Researcher: How does an antibody grip a surface crowded with glutamates, with only small nonpolar patches among the charges? That is the problem at this site on the iron donor protein CyaY.

The target is: MLDETTFRRESDRALEALKQSLIAAEEESEAFEAEENNGVLNILFEDGTSKFVLTPNTPVRQLWISATSTSFKLEWSESASAFVLPKTGEDLKTLTQRLLREHLNDATITLA

The starting antibody Fv is: VH: QITLKESGPTLVKPTQTLTLTCTFSGFTLSFKSVLISWIRQPPGKALEWLASIDVDDEKYYNPSLKSRLTVTKDTSKNQVVLTMTNMDPVDTATYYCARARRGYFNYWGQGTLVTVSS VL: DIQMTQSPSSLSTSVGDRVTITCRASQDISKKLAWYQQKPGKAPKLLIYDASYLRSGVASRFSGSGSGTDFTFTISSLQPEDVATYFCQQTYSILATFGQGTKLEIK

This is the structural model for those sequences.
């Protein structure tokens, strides 16, 4: 289990990298917008009411994604050197890409 | 596909008011990060940003030209209108409508040359 | 106002050469800088945003770097179709300002 300082550094790095991938994908998609506020990363959609919320949860050393009515809790994997969803092994970027594709019904969305 | 097109007069007399319309398609003005902007370029010279407008009807103007500029939008028609008063021969330029996202202009209209001459 | 100063103002070089253009901001703008290509009679084309990110569909010979006040644009191997004017733009402020441009020609 990561110590608190390492968790904060690695979660900040993961969320910043995801934010940059989302911003690049916004140029191609026109269907969503990344917005960061106080360590929370939001993905906003055109309907103005739905959003994904990505936030670190330091006490439990997890990254949480709230995707409408479903939540996901990613844990640090030493072997992957990344936060992953334990059940599927998806890292933060891969999971977010899948959730965007499902929410928008658009299999062409790609997060580089 | 995202497009923007400028329309309006190509010849204006000094002291007249220029009105240009930008008609855009392929997106709606839905996100705060998106601005519709007017940028001009005198022949052989640098680009000069004039005005921008966002989804919340916030308007931004080049401070050196602010007293002469008005930008408005009609979201139901996908149009943004620039008005520039008291035109002078030095205002002869190609006028572009462009879409900014996060401050950079990723889509541009073809531009319209406006000549200010007696 | 954030002033953007480019150098050189013009550059003449050979096909295959490496081209370097610099842009300096009058204040710290972090990485909030874009690079554009403009060919005669055409609208500007965005090549690079946030100092170093290549726009989708732009050739890989184009690159950018820098942070703060000093920024560099590079063409690794000049091609004939790269003859154009290149300019920077700060994206730090909504009050957009552009560099005066660098005219690139082939000898």
């Amino acid at each position: 289990m990561l110590d608190e300082t390492t968790f904060r550094r690695e979660s900040d790095r993961a969320l910043e990298a995801l934010k940059q991938s989302l911003i690049a994908a916004e140029e191609e998609s026109e269907a969503f917008e990344a917005e960061e506020n106080n360590g929370v990363l939001n993905i906003l959609f055109e309907d103005g009411t739905s959003k994904f919320v990505l936030t670190p949860n330091t006490p439990v050393r997890q990254l949480w994604i709230s995707a409408t009515s479903t939540s996901f809790k990613l844990e640090w994997s030493e072997s992957a050197s990344a936060f992953v969803l334990p059940k599927t092994g998806e890292d933060l970027k891969t999971l977010t890409q899948r959730l965007l594709r499902e929410h928008l019904n658009d299999a062409t969305i790609t997060l580089a | 596909q995202i497009t923007l097109k400028e329309s309006g007069p190509t010849l204006v007399k000094p002291t007249q008011t220029l009105t240009l319309t930008c008609t855009f398609s392929g997106f709606t003005l839905s996100f705060k990060s998106v601005l519709i902007s007017w940028i001009r370029q005198p022949p052989g010279k640098a680009l000069e940003w004039l005005a921008s407008i966002d989804v919340d009807d916030e308007k931004y103007y080049n401070p050196s030209l602010k007293s002469r500029l008005t930008v408005t939008k009609d979201t139901s028609k996908n149009q943004v209108v620039l008005t520039m008063t008291n035109m002078d021969p030095v205002d002869t330029a190609t006028y572009y409508c462009a879409r900014a996202r996060r401050g950079y202009f990723n889509y541009w209209g073809q531009g319209t040359l406006v000549t200010v001459s007696s | 106002d954030i002033q953007m100063t480019q150098s050189p103002s013009s550059l003449s070089t050979s096909v295959g050469d490496r081209v370097t253009i610099t842009c300096r901001a009058s204040q710290d703008i972090s990485k909030k800088l874009a690079w554009y290509q403009q060919k005669p009679g055409k609208a500007p084309k965005l090549l690079i945003y946030d100092a170093s990110y290549l726009r989708s569909g732009v050739a890989s010979r184009f690159s950018g770097s820098g942070s703060g006040t000093d920024f560099t644009f590079t063409i690794s191997s000049l091609q004939p179709e790269d003859v154009a004017t290149y300019f920077c733009q700060q994206t730090y402020s909504i009050l957009a300002t552009f560099g005066q441009g660098t005219k690139l020609e082939i000898k």

Modeller: The site spans a helix carrying I23, E26 and E27, a loop with E30, and strands carrying F32, E33, L44 and F45. Every structure and effect here is a computed prediction, with no binding measurements behind it. Numbering is sequential along each chain, and the template means the best design so far.

Researcher: What do heavy-chain R99K and R101Y do in CDR-H3?

Modeller: They are predicted to impair binding greatly. In the template, both arginines form salt bridges with target E30, and R101 also pairs with target E26 and E33. The mutant has no reliable pose, so blaming the lost charge is an inference.

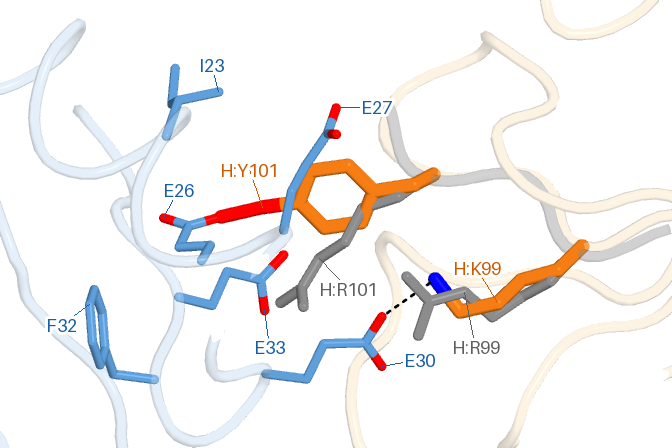
Heavy-chain R99K and R101Y, with old side chains gray, new ones orange, and target residues including E26, E30 and E33 blue. Only one of the repeated predictions is pictured each time, with dashes for its possible hydrogen bonds; the description keeps to bonds found in a majority of the models.

Researcher: And heavy-chain F31N with light-chain Y53L?

Modeller: That ranks far lower, with no dependable placement. F31, in CDR-H1, lies against target A31, F32, E33, F45 and E46, while Y53, in CDR-L2, only grazes target Q20. A small polar asparagine probably cannot supply the ring's packing.

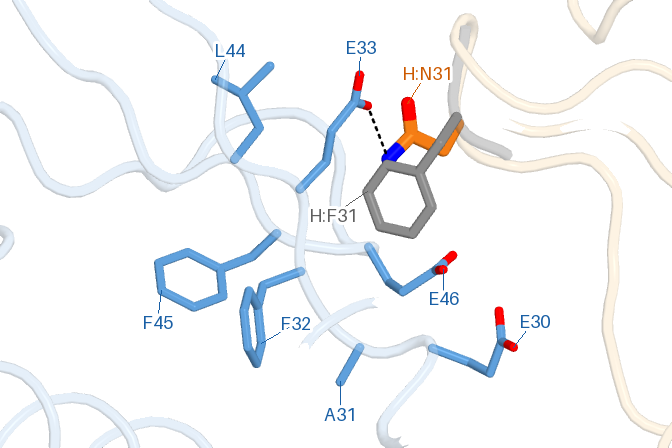
Heavy-chain F31N beside target A31, F32 and F45.

Researcher: Heavy-chain R101A and Y107T?

Modeller: This is a much poorer predicted binder, of uncertain pose. Alanine cannot make R101's salt bridges or its hydrogen bond to the target F32 backbone. Y107 only brushes target E27 and E30, making it the weaker suspect.

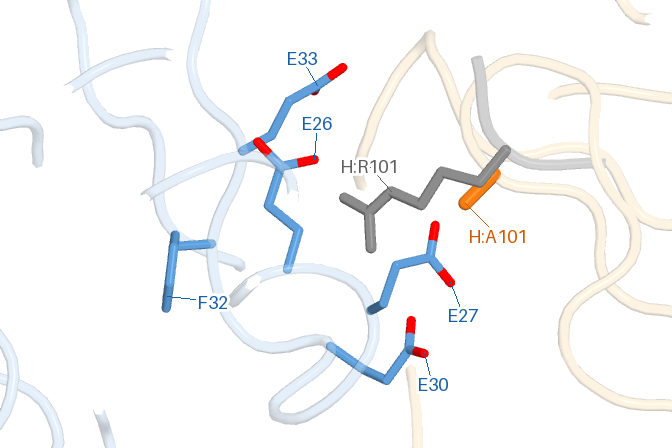
Heavy-chain R101A near target E26, E30 and E33.

Researcher: What about heavy-chain R101Y with light-chain S56R?

Modeller: It ranks far lower and cannot be placed confidently. S56 hydrogen-bonds to target E28 in the template. Adding an arginine there apparently does not make up for removing one from CDR-H3.

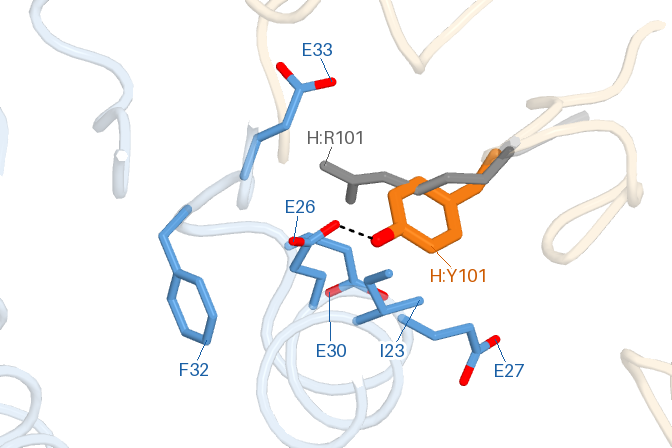
Heavy-chain R101Y near target E26, E30 and E33.

Researcher: Heavy-chain R101I with light-chain Y53F?

Modeller: The mutant is predicted to bind far more weakly, and its pose is unresolved. Y53F removes just a hydroxyl near target Q20, whereas isoleucine leaves the glutamates around R101 without that positive partner.

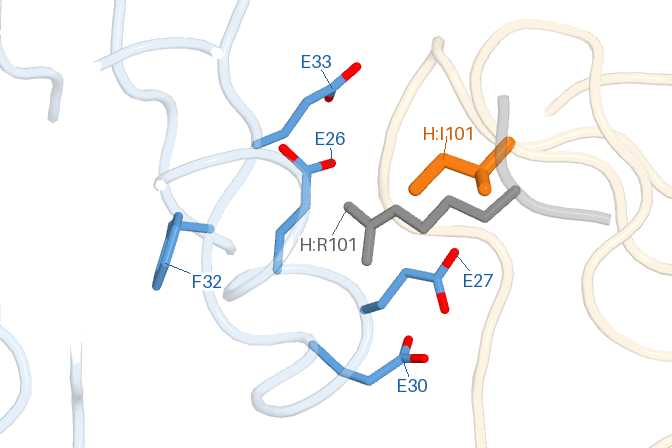
Heavy-chain R101I near target E26, F32 and E33.

Researcher: Heavy-chain F31R and R99N?

Modeller: They rank far lower, without a trustworthy pose. Both the aromatic ring and R99's charge beside target E30 are removed, and either loss could be responsible.

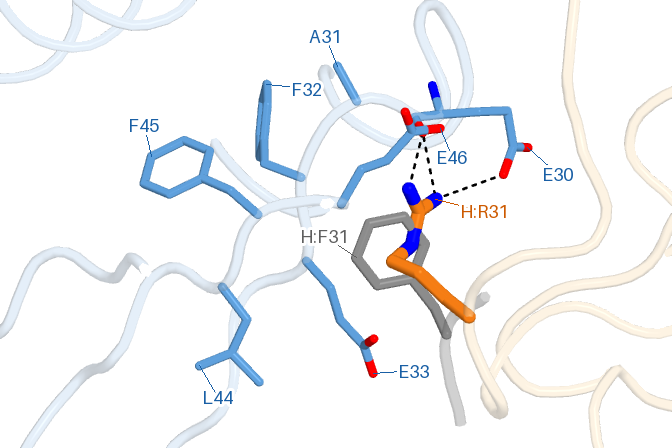
Heavy-chain F31R beside target F32, E33 and F45.

Researcher: How do heavy-chain T28I and R102K fare?

Modeller: They are predicted to impair binding severely. T28 skims target E46, while R102 rests on target I23, pairs with E26 and hydrogen-bonds to the A34 backbone. Lysine keeps the charge, so shape may matter, though the new contacts are uncertain.

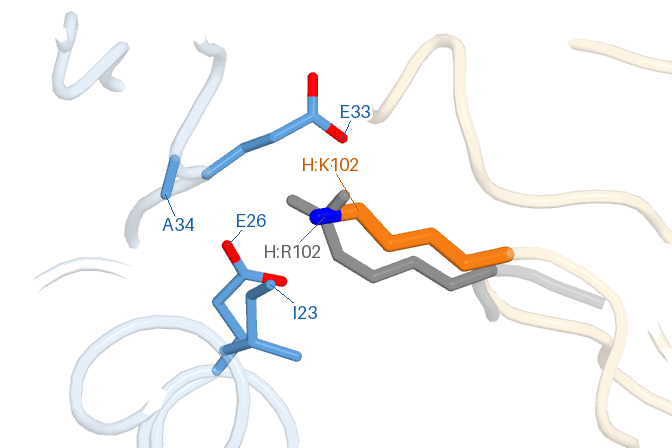
Heavy-chain R102K, overlaid on the template's pose, near target I23, E26 and A34.

Researcher: Heavy-chain F31I and Y107F?

Modeller: The pair ranks far lower, with no settled pose. Y107 loses only a peripheral hydroxyl. Isoleucine is nonpolar but branched, which suggests that position 31 needs a broad, flat surface.

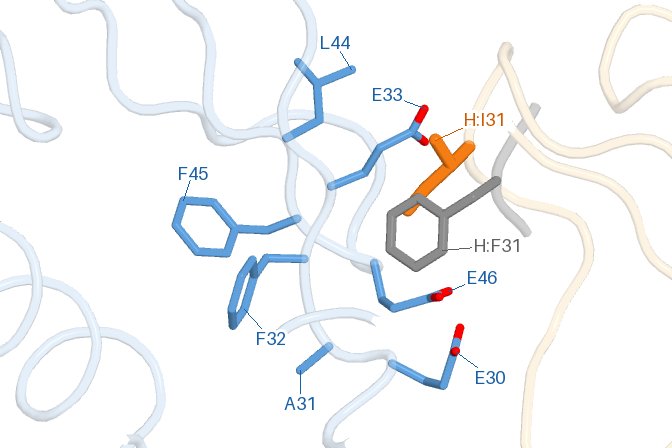
Heavy-chain F31I beside target A31, F32 and F45.

Researcher: Heavy-chain S33F and R102L?

Modeller: They give a far poorer predicted binder, with no reliable placement. Neither new side chain can reproduce the polar contacts of S33 with target E33 or of R102 with target E26.

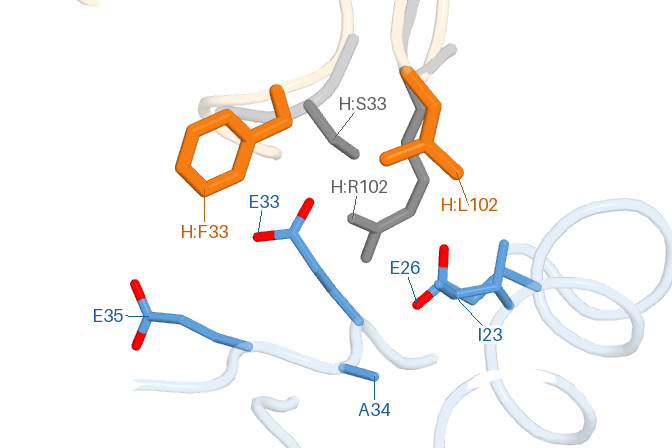
Heavy-chain S33F and R102L, overlaid on the template's pose, near target I23, E26 and E33.

Researcher: Heavy-chain T28K and Y104R?

Modeller: These are predicted to improve binding, and both enter the template. Y104 hardly reaches target E27, but arginine forms a salt bridge with it, a plausible source of the gain. K28, like threonine, only skims target E46. Heavy-chain F31 also gains packing against target L44.

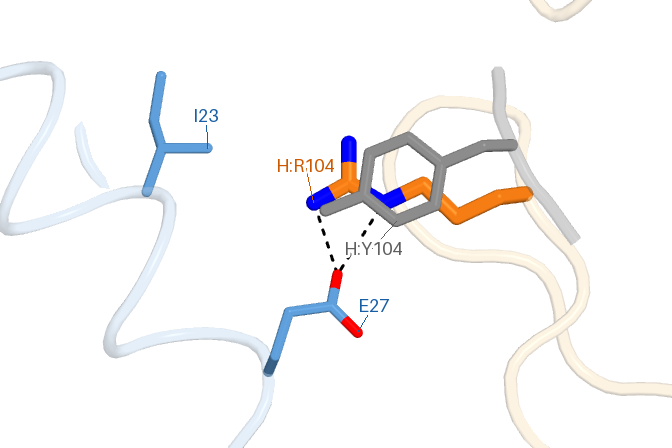
Heavy-chain Y104R beside target I23 and E27.

Researcher: Heavy-chain F31N and R99K?

Modeller: This mutant ranks far below the new template, and its pose is uncertain. Lysine keeps the charge that pairs with target E30, so losing F31's packing is the likelier cause.

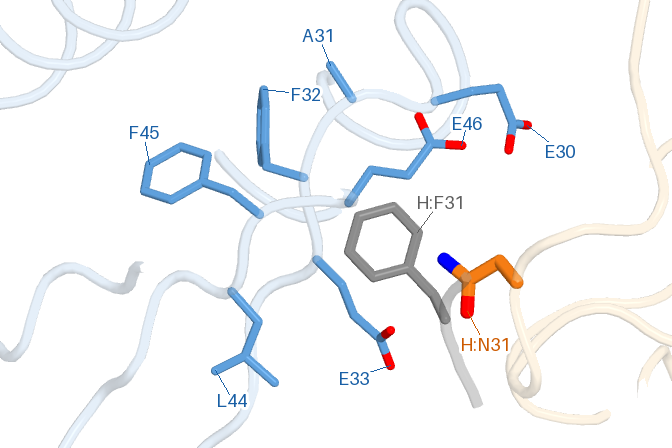
Heavy-chain F31N beside target F32, L44 and F45.

Researcher: Heavy-chain F27Y and F31L?

Modeller: Binding is predicted to be much weaker, again without a dependable pose. F27 only grazes target E30. Leucine, like isoleucine, seems unable to stand in for F31's ring, although neither replacement is isolated.

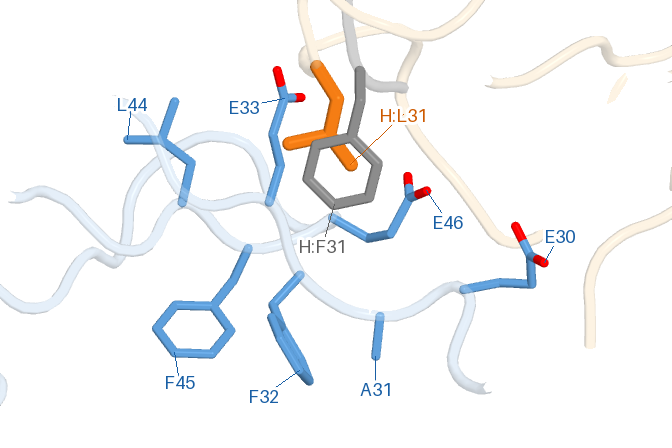
Heavy-chain F31L beside target F32, L44 and F45.

Researcher: What about heavy-chain V34M and R104W?

Modeller: That ranks higher and becomes the template. Tryptophan trades the salt bridge to target E27 for a hydrogen bond and lies against target I23, as light-chain Y49 now does. M34 brushes target E30, where valine has no steady contact. Covering I23 may outweigh the lost charge.

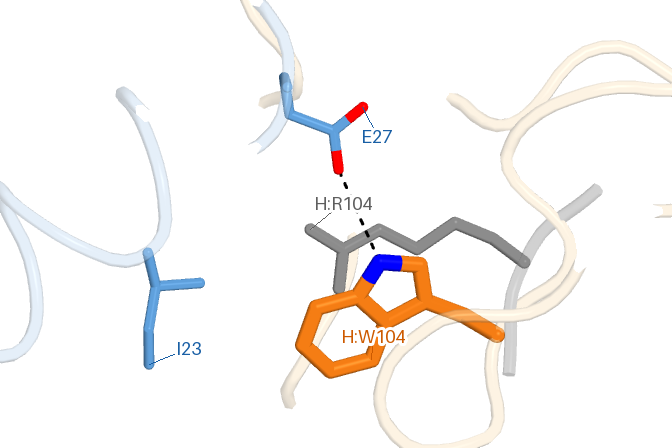
Heavy-chain R104W beside target I23 and E27.

Researcher: Heavy-chain R101K and Y107F?

Modeller: The ranking is about level, so the template stays. Lysine keeps salt bridges to target E26 and E33 but loses E30 and the backbone hydrogen bonds. F107 packs against target E27 instead of bonding to its backbone. Retained charge, perhaps helped by new light-chain hydrogen bonds to target E16 and Q20, may explain the tolerance.

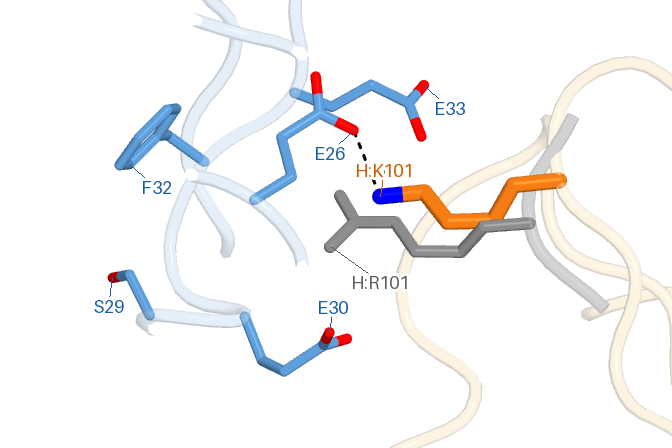
Heavy-chain R101K near target E26, E30 and E33.

Researcher: And heavy-chain R101K with light-chain Y53H?

Modeller: That is a poorer predicted binder. Here lysine pairs only with target E26, and histidine scarcely reaches target Q20, against which Y53 packs in the template. Lysine's adequacy seems to depend on the accompanying replacement.

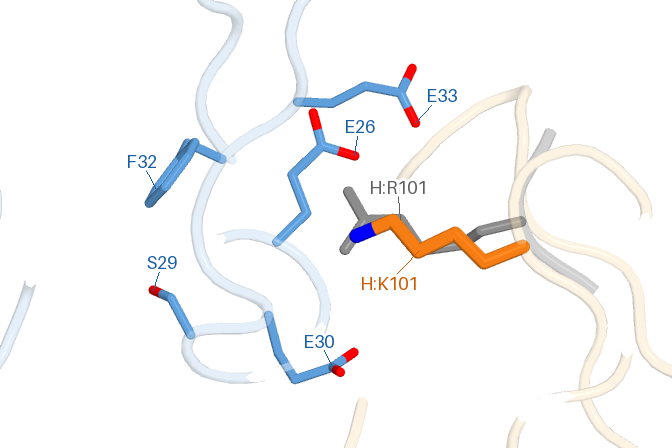
Heavy-chain R101K near target E26, S29 and E33.

Researcher: Heavy-chain E58D and R102H?

Modeller: This mutant is predicted to bind more tightly, and both replacements carry forward. Histidine gives up the salt bridge to target E26 and the bond to A34, but packs against I23, E26 and E33 and hydrogen-bonds to E26. A compact polar ring may fit better here. Position 58, in CDR-H2, has no steady target contact either way.

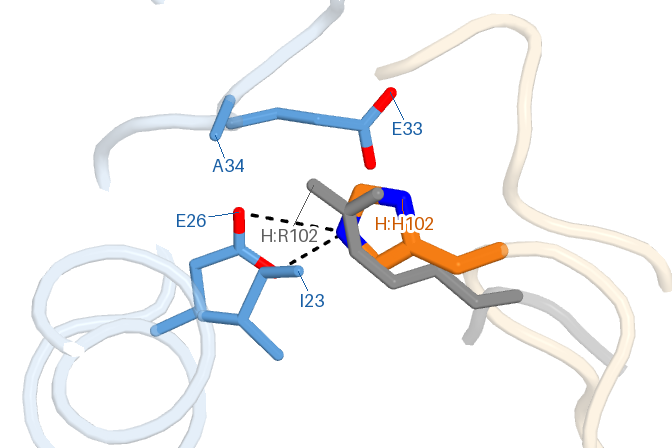
Heavy-chain R102H near target I23, E26 and E33.

Researcher: Heavy-chain K28T and D58E?

Modeller: Predicted binding is essentially unchanged, and the template stays. Position 28 still skims target E46, and 58 remains out of steady contact. These reversions suggest that the earlier gains come mainly from their partners at heavy-chain 104 and 102.

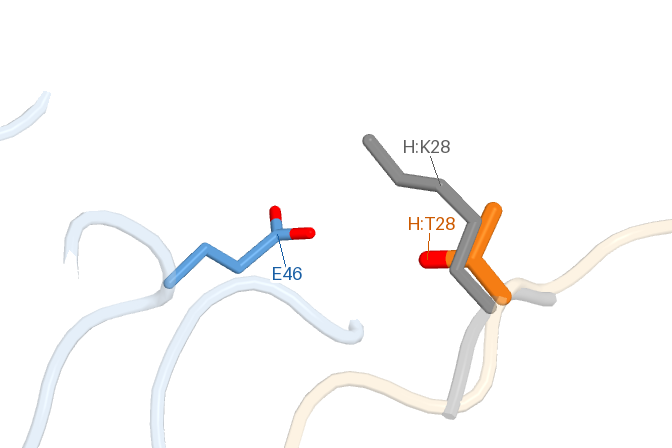
Heavy-chain K28T beside target E46.

Researcher: Heavy-chain S30G and R99K?

Modeller: They rank lower. Glycine loses S30's hydrogen bond and packing with target E46, while K99 keeps the salt bridge to target E30. That points toward the serine without clearing the lysine.

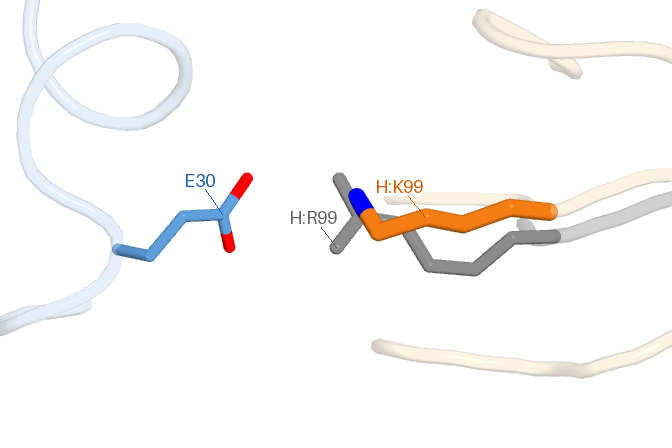
Heavy-chain R99K beside target E30.

Researcher: Which design ranks highest overall?

Modeller: The template carrying heavy-chain T28K, V34M, E58D, R102H and Y104W. It ranks far above the start, with a confidently predicted interface.

Its sequence is: VH: QITLKESGPTLVKPTQTLTLTCTFSGFKLSFKSMLISWIRQPPGKALEWLASIDVDDDKYYNPSLKSRLTVTKDTSKNQVVLTMTNMDPVDTATYYCARARHGWFNYWGQGTLVTVSS VL: DIQMTQSPSSLSTSVGDRVTITCRASQDISKKLAWYQQKPGKAPKLLIYDASYLRSGVASRFSGSGSGTDFTFTISSLQPEDVATYFCQQTYSILATFGQGTKLEIK

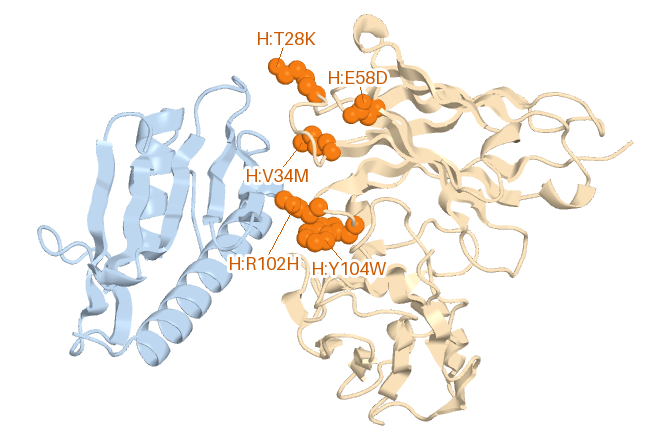
The final complex, with the target pale blue, the binder pale orange and side chains that differ from the start as orange spheres.

Researcher: What does this target want from a binder?

Modeller: The predictions favor positive charge at heavy-chain 99 and 101, most dependably arginine, facing target E26, E30 and E33. They favor rings nearby: heavy-chain F31 against target F32, L44 and F45, and heavy-chain H102 and W104 over target I23. Heavy-chain S30 and S33 add hydrogen bonds to target E46 and E33, and light-chain R55 pairs with target E27.

Though the replacements come in pairs, the predictions argue against uncharged residues at heavy-chain 101, losing the ring at 31, and lysine or leucine at 102. Even on this acidic surface, they reward positive charge at particular positions and close packing at others.